Designing a Minibinder for SecB

How can a small protein grip a surface that mixes exposed backbone, greasy patches and charged side chains? A strand edge needs hydrogen-bond partners, nonpolar groups need cover, and charges are costly to take out of water. That is the problem posed by this site on SecB, a protein-export chaperone, here from Rhodospirillales.

The target sequence is: MANTPETTSGNGEGAAAAPGTGDGAPAQPPLTINAQYIKDLSFEAPSAPGIFKEMQNRQPDINVNVNVQATPLGDNAYEVVLVTRAECKLAESTAFLTELSYGGVFTLNVPQEHLRPVLLIECPRILFPFARHILANTTREGGFLPLMLGPIDFVAMYQRHAQQQQDQQQAAAGGDQGGSVA

The starting binder, 91 residues long, is: GHPYYIGGEQFVFFNWLSLDALESTIEYLEEVMNDEELRESMSREDKEELLEAFEELYDRFYENYDGDDDEDYLEALEEFERLIEEYRRRI

The predicted pose of the binder on its target:
């Protein structure tokens, strides 16, 4: 069969049809970052400008909530969104509220058993420095000292979520639900 | 298939001038200096504004320093100052 051709040997552009010459190198990386973007960014300072004077005399309380979502896009591609919500309060007054949904598109070439840990640990770990920078810059432009987020332990987040899922599945499992506990 | 989700993690109360906040600020400055992709995403103006933000934060951390019995805080302040100087030279 006059197949596709030796024209592919040694040439990156023509290698697709006859891969025999390329087998000495890895074909695909396990993780590729295809895009990064802000999906949503909000900032509100409902007590400005009066709150700024009060903040000179008192240290605020900051609460941060972090969520990770990963959605299949097809062709081993996934959108991972790191959602960070920060609320800064001074006593009963809200100094600011900000929420960032920071997204990335990742192509994964990993075994199935590694898919969830890569999507929910490694991918958000990659996105976090960028999200952190955006939040610091946003709060600074809002008139506050920049919010410098501390490190986030995505492994611990994943492990707690996996345990909760396992507990829920055992509690909801049919068949032996009531009979398995003596 | 189905979306994957991890949610609801409450993190660290940030006292804006605590040792934890100072250490987090140091880590961020180190990431900016060491991550070429992050630096390349930043314009020259962004880098200069970030320098001003770090300098302002240093002054605020310094004013918050009690002076008497927090050697870890002082050590972190000195590290932060050194890193700001290095960042200034690089931009």
């Amino acid at each position: 069969m006059a197949n596709t051709p030796e024209t592919t040997s040694g040439n990156g552009e023509g290698a697709a049809a006859a891969p025999g010459t390329g087998d000495g190198a890895p074909a695909q990386p396990p993780l590729t970052i295809n895009a990064q973007y802000i999906k949503d960014l909000s900032f509100e300072a409902p007590s400005a400008p009066g709150i700024f004077k009060e903040m000179q005399n008192r240290q605020p309380d900051i609460n941060v909530n972090v969520n990770v979502q990963a959605t299949p896009l097809g062709d081993n591609a996934y959108e991972v969104v790191l959602v960070t919500r920060a609320e800064c309060k001074l006593a009963e007054s809200t100094a600011f509220l900000t929420e960032l949904s920071y997204g990335g598109v990742f192509t994964l070439n990993v075994p199935q058993e590694h898919l969830r840990p890569v999507l929910l640990i490694e991918c958000p770990r990659i996105l976090f420095p960028f999200a952190r920078h955006i939040l610091a810059n946003t709060t600074r432009e809002g008139g506050f000292l920049p919010l410098m987020l501390g490190p986030i332990d995505f492994v611990a987040m994943y492990q707690r979520h996996a345990q909760q899922q396992q507990d829920q599945q055992q509690a909801a499992a049919g068949g032996d639900q009531g009979g398995s506990v003596a | 298939g189905h979306p994957y989700y991890i949610g609801g993690e409450q993190f660290v109360f940030f006292n804006w001038l605590s040792l934890d906040a100072l250490e987090s600020t140091i880590e961020y400055l180190e990431e900016v200096m060491n991550d070429e992709e992050l630096r390349e995403s930043m314009s020259r103006e962004d880098k200069e504004e970030l320098l001003e933000a770090f300098e302002e934060l240093y002054d605020r951390f310094y004013e918050n320093y009690d002076g008497d019995d927090d050697e870890d805080y002082l050590e972190a302040l000195e590290e932060f100052e050194r890193l700001i100087e290095e960042y200034r030279r690089r931009i």

Nothing here rests on measurement; every structure and every outcome is computed.

At the start, the binder's two strands pair with the target strand running from Val64 to Ala70, while its helices lie against the target helix around Arg132 and the loop around Met148. Each design is made from the reference, meaning the best design so far, and compared with it. Changed residues always belong to the binder, and the partners they touch belong to the target.

Begin in the binder's second strand, where Phe13 rests against target Asp61. How would you rate F13Y as a change to predicted binding?

Result: Neutral, most likely, so the start remains the reference. Tyrosine adds only a hydroxyl, but the design has no reliable pose to show what that group does.

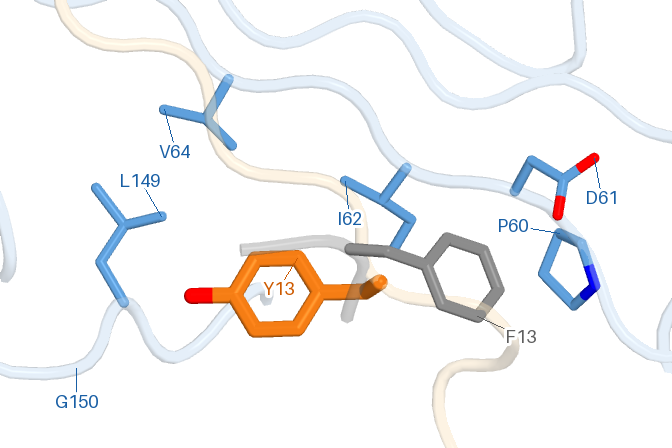
F13Y is shown near target Asp61, Ile62 and Gly150, with the old side chain gray, the new one orange and target residues blue. Only one of the repeated predictions is pictured each time, with dashes for its possible hydrogen bonds; the discussion ignores those that don't recur across predictions.

Binder Pro3, in a loop, grazes target Ala70 and Thr71, while Ser24, in the first helix, has a backbone hydrogen bond with target Arg132. With P3T and S24N, is predicted binding increased, decreased or unchanged?

Result: Increased, and both changes enter the reference. Binder Asn24 settles against target Leu149 and Gly150, while Thr3 stays peripheral, and hydrogen bonds to target Asn67 are lost. The new packing may explain the gain, but neither change is tested alone.

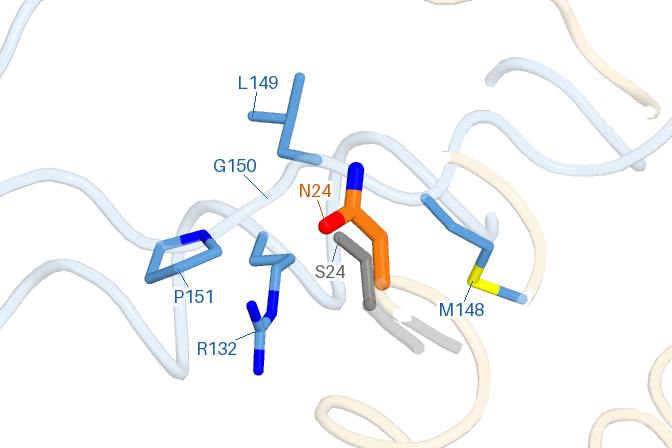
S24N is shown with target Arg132, Leu149 and Gly150.

Binder Thr3 skims target Ala70 to Pro72, and Gln10, in the second strand, skims target Asn63 to Asn65. How does a design with T3V and Q10Y stack up against the reference?

Result: Far behind it in the prediction, with no dependable pose. Both changes make lightly engaged positions more hydrophobic, but the old contacts do not explain so large a drop.

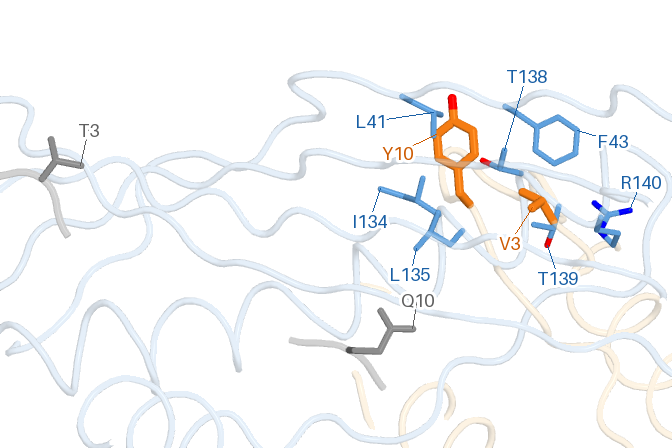
Q10Y and T3V are laid onto the earlier design's pose, with target Leu41, Phe43, Ile134 and Arg140 drawn.

Binder His2 lies loosely by target Ala70 and Pro72. Glu31, in the binder's first helix, touches target Pro129 and forms a salt bridge with Arg132. How would you rate H2G with E31D?

Result: Neutral, most likely, and neither is kept. In the model, binder Asp31 preserves the salt bridge, suggesting that a shorter acid can serve. Elsewhere, new salt bridges to target Arg140 may offset lost contacts with target His133.

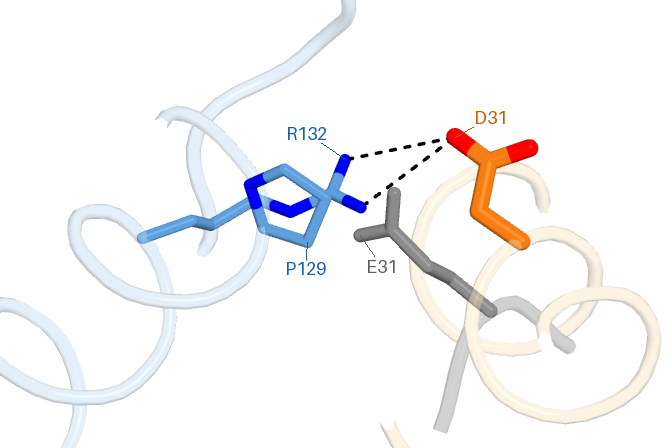
E31D is shown beside target Pro129 and Arg132.

Binder Trp16, in a loop, covers target Pro60, Ile62, Cys88, Phe96 and Leu145, while Glu27, in the first helix, leans on target Pro151. Do W16M and E27D raise binding, lower it or leave it unchanged?

Result: They are predicted to raise it, and this design becomes the reference. Binder Met16 retains target Pro60, Ile62 and Leu145, and Asp27 forms a salt bridge with target Arg132. Either the flexible nonpolar side chain or the added charge pair could be responsible.

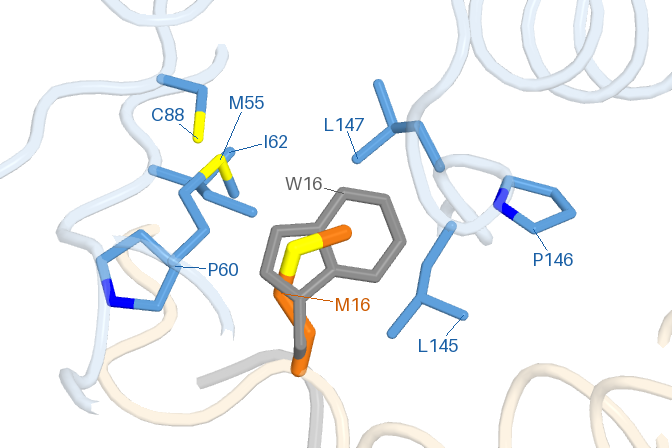
W16M is shown among target Pro60, Ile62, Cys88 and Leu145.

Binder Gly7, in the turn between the strands, brushes target Val66, Asn67 and His161, and Met16 occupies the nonpolar patch just described. Where does G7E with M16D stand against the reference?

Result: Far behind on predicted binding, and without a trustworthy pose. A carboxylate probably suits that patch poorly, and the turn may also need glycine's flexibility.

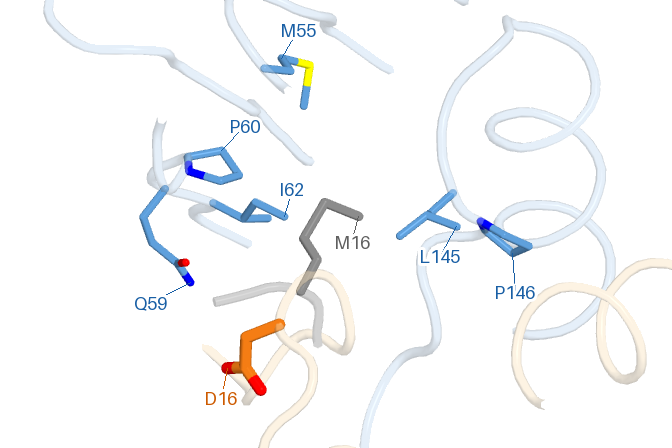
M16D is shown with target Pro60, Ile62 and Leu145.

Binder Phe13 now lies against target Ile62 and pairs with its backbone, the loop residue Asn15 touches target Gln59, and Asp27 bridges to target Arg132. What is your rating of F13I, N15L and D27L together?

Result: Very harmful, most likely, and none is kept. No convincing pose emerges. The design gives up an aromatic ring, an amide and a charge at once, so the blame cannot be assigned.

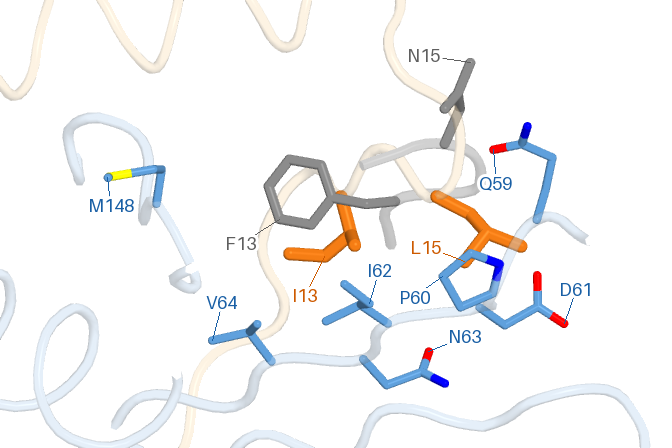
F13I and N15L are laid onto the earlier design's pose near target Gln59, Ile62 and Val64.

Binder Asp27 and Glu31 both pair with target Arg132, and Glu31 also touches target Pro129. Would you classify binding after D27E and E31Y as increased, decreased or unchanged?

Result: Sharply decreased in the prediction, with the pose uncertain. Earlier references tolerate Glu27, so suspicion falls on removing the acid at binder position 31.

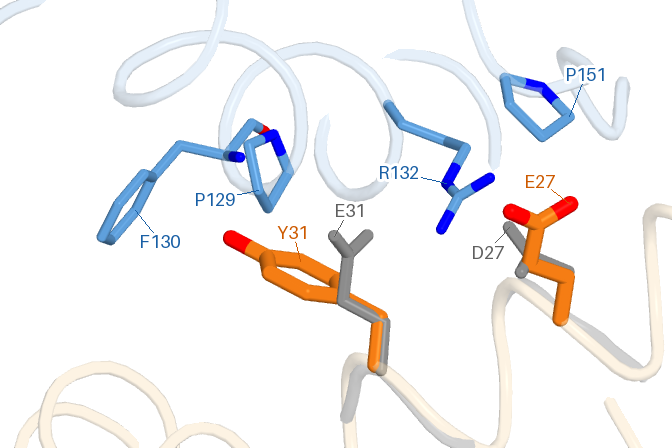
E31Y and D27E are laid onto the earlier design's pose beside target Pro129, Arg132 and Pro151.

Binder His2 now rests on target Pro72, Gly8 in the turn shares a backbone hydrogen bond with target Val66, and Arg60 in the third helix touches target Leu145. How do H2W, G8F and R60L together compare with the reference?

Result: They are predicted to fall far behind, and the binder cannot be placed reliably. A bulky ring may distort the turn, though the other changes could contribute.

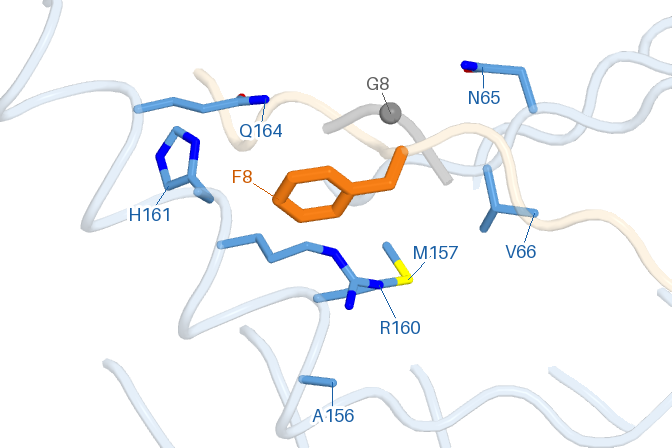
G8F is shown near target Val66, Met157, Arg160 and His161.

Binder Tyr4, in the first strand, pairs with the backbone of target Ala70 and lies against Arg116, Leu119 and Leu120. Binder Phe13 meets target Ile62, and Phe14, in the following loop, meets target Asp61. How would you rate Y4E, F13Y and F14K?

Result: Beneficial, most likely, and all three enter the reference. In the model, binder Glu4 keeps its backbone bond and forms a salt bridge with target Arg116, while Lys14 forms one with target Asp61. Binder Tyr13 reaches target Val64 and Leu149 and hydrogen-bonds to the backbone of Gly150. Matching charges at both ends of the paired strands plausibly helps, as may the hydroxyl, but this design cannot separate them.

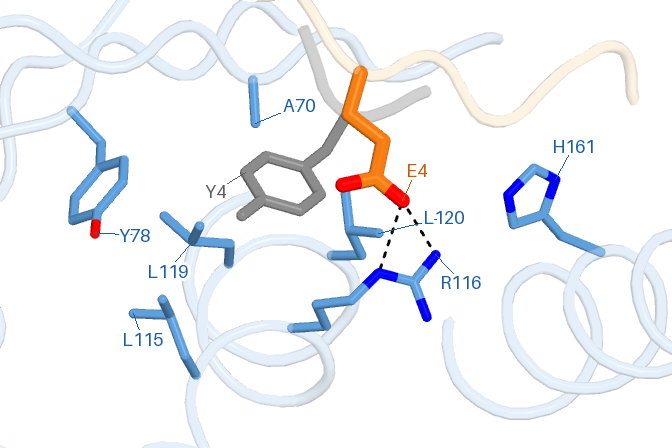
Y4E is shown with target Ala70, Arg116, Leu119 and Leu120.

Binder Met16 now sits against target Ile62 and Leu145. Does M16E leave predicted binding increased, decreased or unchanged?

Result: Decreased, so methionine stays. Binder Glu16 touches the same two residues, and some contacts from the first helix are lost. Holding a charge against nonpolar groups probably costs hydration without repayment, which also fits the design containing M16D.

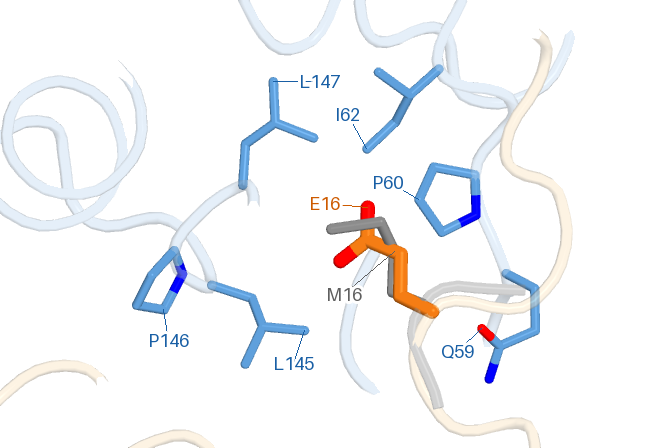
M16E is shown beside target Ile62, Leu145 and Leu147.

Binder Ile6, in the first strand, pairs with the backbone of target Val68 and nestles among Leu120, Met157, Tyr158 and His161. Binder Asp27 bridges to target Arg132. How does I6F with D27A stack up against the reference?

Result: Far behind it, by prediction. Binder Phe6 only grazes target Val68 and His161, and Ala27 makes no consistent contact. The ring may be too large for the space isoleucine fills, although the salt bridge disappears in the same step.

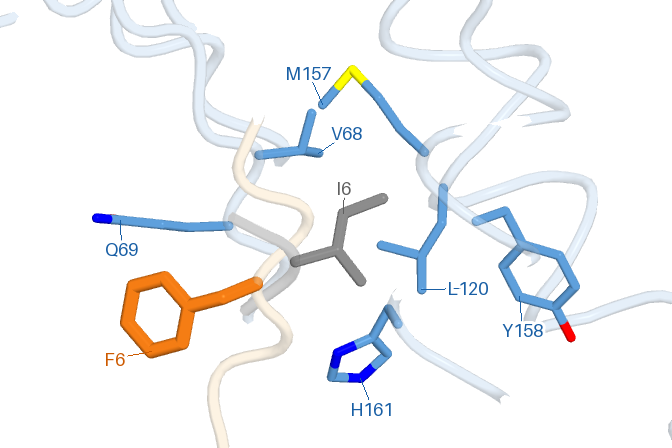
I6F is shown among target Val68, Leu120, Met157 and His161.

Binder Tyr13 touches target Val64 and Leu149 and hydrogen-bonds to the backbones of Ile62 and Gly150. How would you rate Y13F alone?

Result: Harmful, most likely, so tyrosine stays. Binder Phe13 keeps the strand pairing but shifts onto target Ile62 and Leu147, losing the bond to Gly150. The hydroxyl seems useful here. Since F13Y is predicted to be neutral in the starting design, its value probably depends on the surrounding sequence.

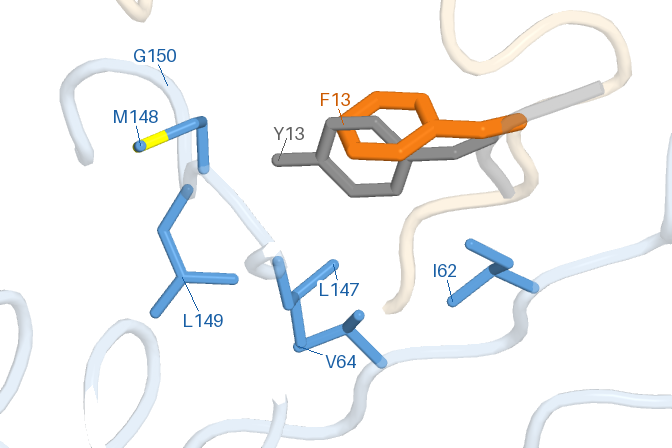
Y13F is shown with target Ile62, Val64, Leu147 and Gly150.

Return to binder Glu31, touching target Pro129 and paired with Arg132. Does E31Y by itself increase binding, decrease it or leave it unchanged?

Result: A large decrease is predicted, and glutamate stays. Binder Tyr31 still touches the proline but cannot form the salt bridge. Together with the tolerated aspartate and the earlier design containing tyrosine, this suggests that negative charge is what matters here.

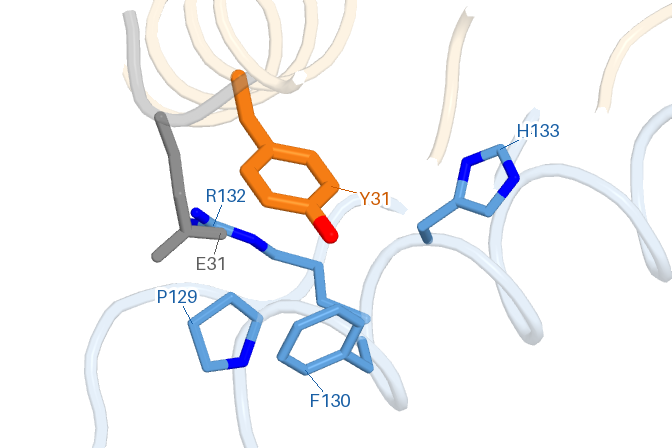
E31Y is shown near target Pro129, Phe130, Arg132 and His133.

Binder Ala53, in the third helix, touches target Arg140. Where does A53I stand against the reference on predicted binding?

Result: Far ahead of it, and this design becomes the reference. Binder Ile53 reaches target Ala136, Asn137, Arg140 and Pro146, probably filling space between helix and loop that a methyl group leaves open. Binder Tyr28 also gains a hydrogen bond to the backbone of target Pro129. The salt bridge from binder Asp27 is lost, so that pair appears dispensable here.

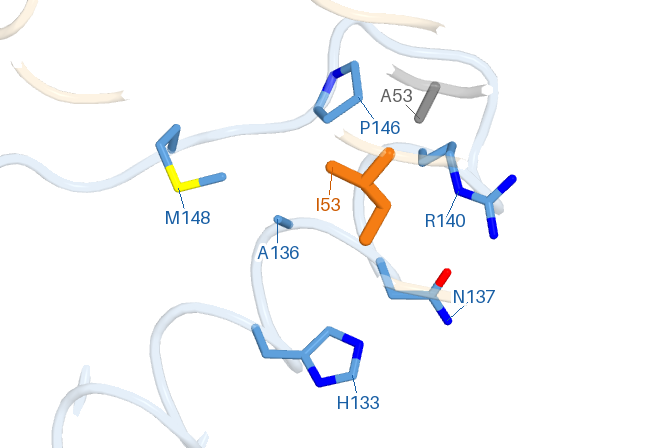
A53I is shown among target Ala136, Asn137, Arg140 and Pro146.

Binder Val12, in the second strand, makes only glancing contact with target Ile62 and Asn63. How would you rate V12H?

Result: Neutral, most likely, and valine stays. In the model, binder His12 hydrogen-bonds to target Asp61 while Lys14 loses its salt bridge to that residue. One polar contact seems simply to replace another.

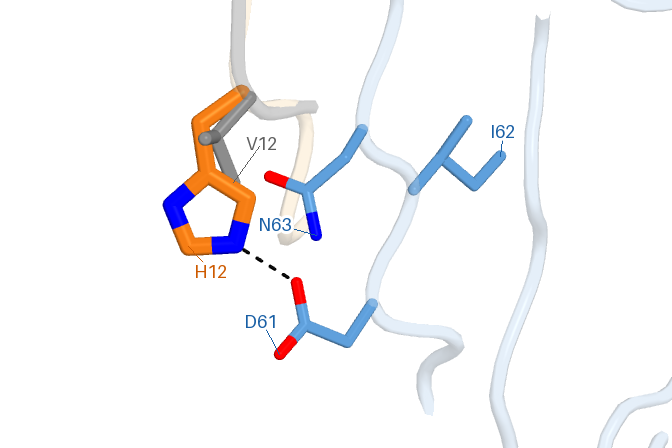
V12H is shown with target Asp61, Ile62 and Asn63.

Binder Gly1, at the tip of the chain, scarcely reaches target Pro72. With G1N, is predicted binding increased, decreased or unchanged?

Result: Essentially unchanged, and glycine stays. Binder Asn1 is just as loosely engaged, presumably remaining mostly in water.

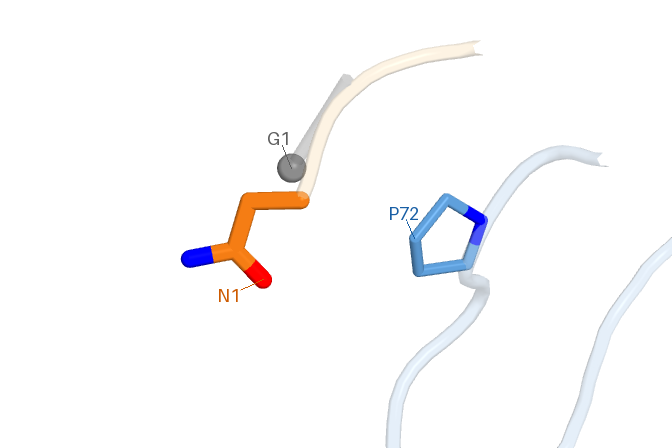
G1N is shown beside target Pro72.

Binder Tyr5, in the first strand, lies across target Asn67 and Gln69 and has a backbone hydrogen bond with His161. How does Y5Q stack up against the reference?

Result: Roughly level in the prediction, so tyrosine stays. Binder Gln5 keeps only the contact with target Gln69, suggesting that the others add little.

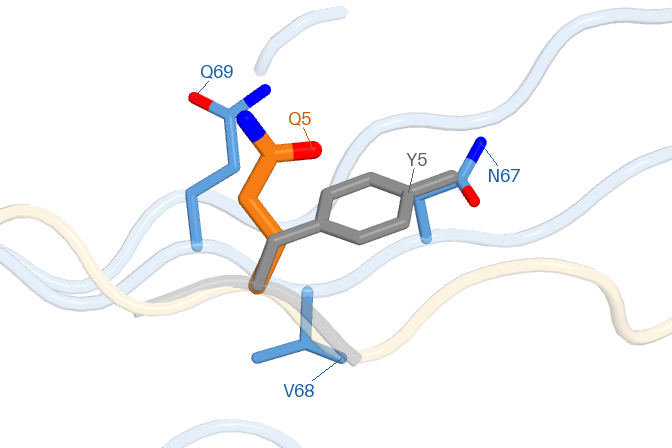
Y5Q is shown with target Asn67, Val68 and Gln69.

The best design overall is the one reached with A53I, which also carries P3T, Y4E, F13Y, F14K, W16M, S24N and E27D. It is predicted to bind far better than the start, and its interface is modelled with confidence.

Its sequence is: GHTEYIGGEQFVYKNMLSLDALENTIDYLEEVMNDEELRESMSREDKEELLEIFEELYDRFYENYDGDDDEDYLEALEEFERLIEEYRRRI

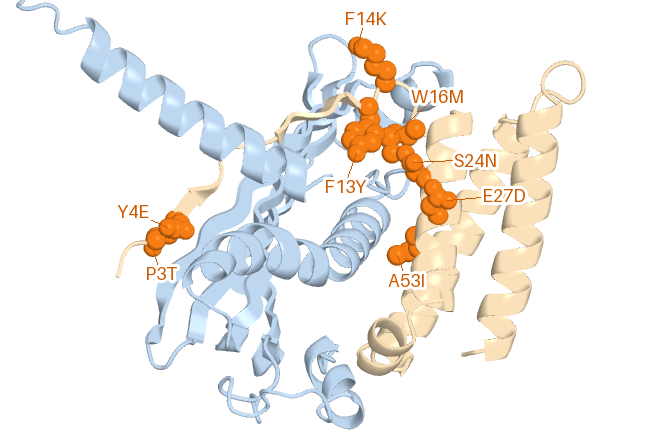
The whole final complex is shown with the target pale blue, the binder pale orange and side chains that differ from the start as orange spheres.

So what does this target want? The predictions favor backbone pairing from binder positions 4, 6, 9, 11 and 13 along the target strand from Ile62 to Ala70, supported by nonpolar packing from binder Ile6 and Phe11. On the binder's helices, Tyr28 and Leu57 cover target Met148. Single changes give the clearest preferences: a branched hydrophobic side chain at binder position 53, an acid at 31 facing target Arg132, tyrosine at 13 reaching target Gly150, and a nonpolar residue such as methionine at 16. Binder Glu4 and Lys14, opposite target Arg116 and Asp61, are favored only as part of a group, as are Asn24 and Asp27.

The predictions disfavor an acid at binder position 16 and tyrosine in place of the acid at 31. Less certainly, because those changes come in combination, they disfavor a ring at position 6 and replacement of the turn glycines at 7 and 8. Binder positions 1, 5 and 12 accept the substitutions tried, with no predicted gain.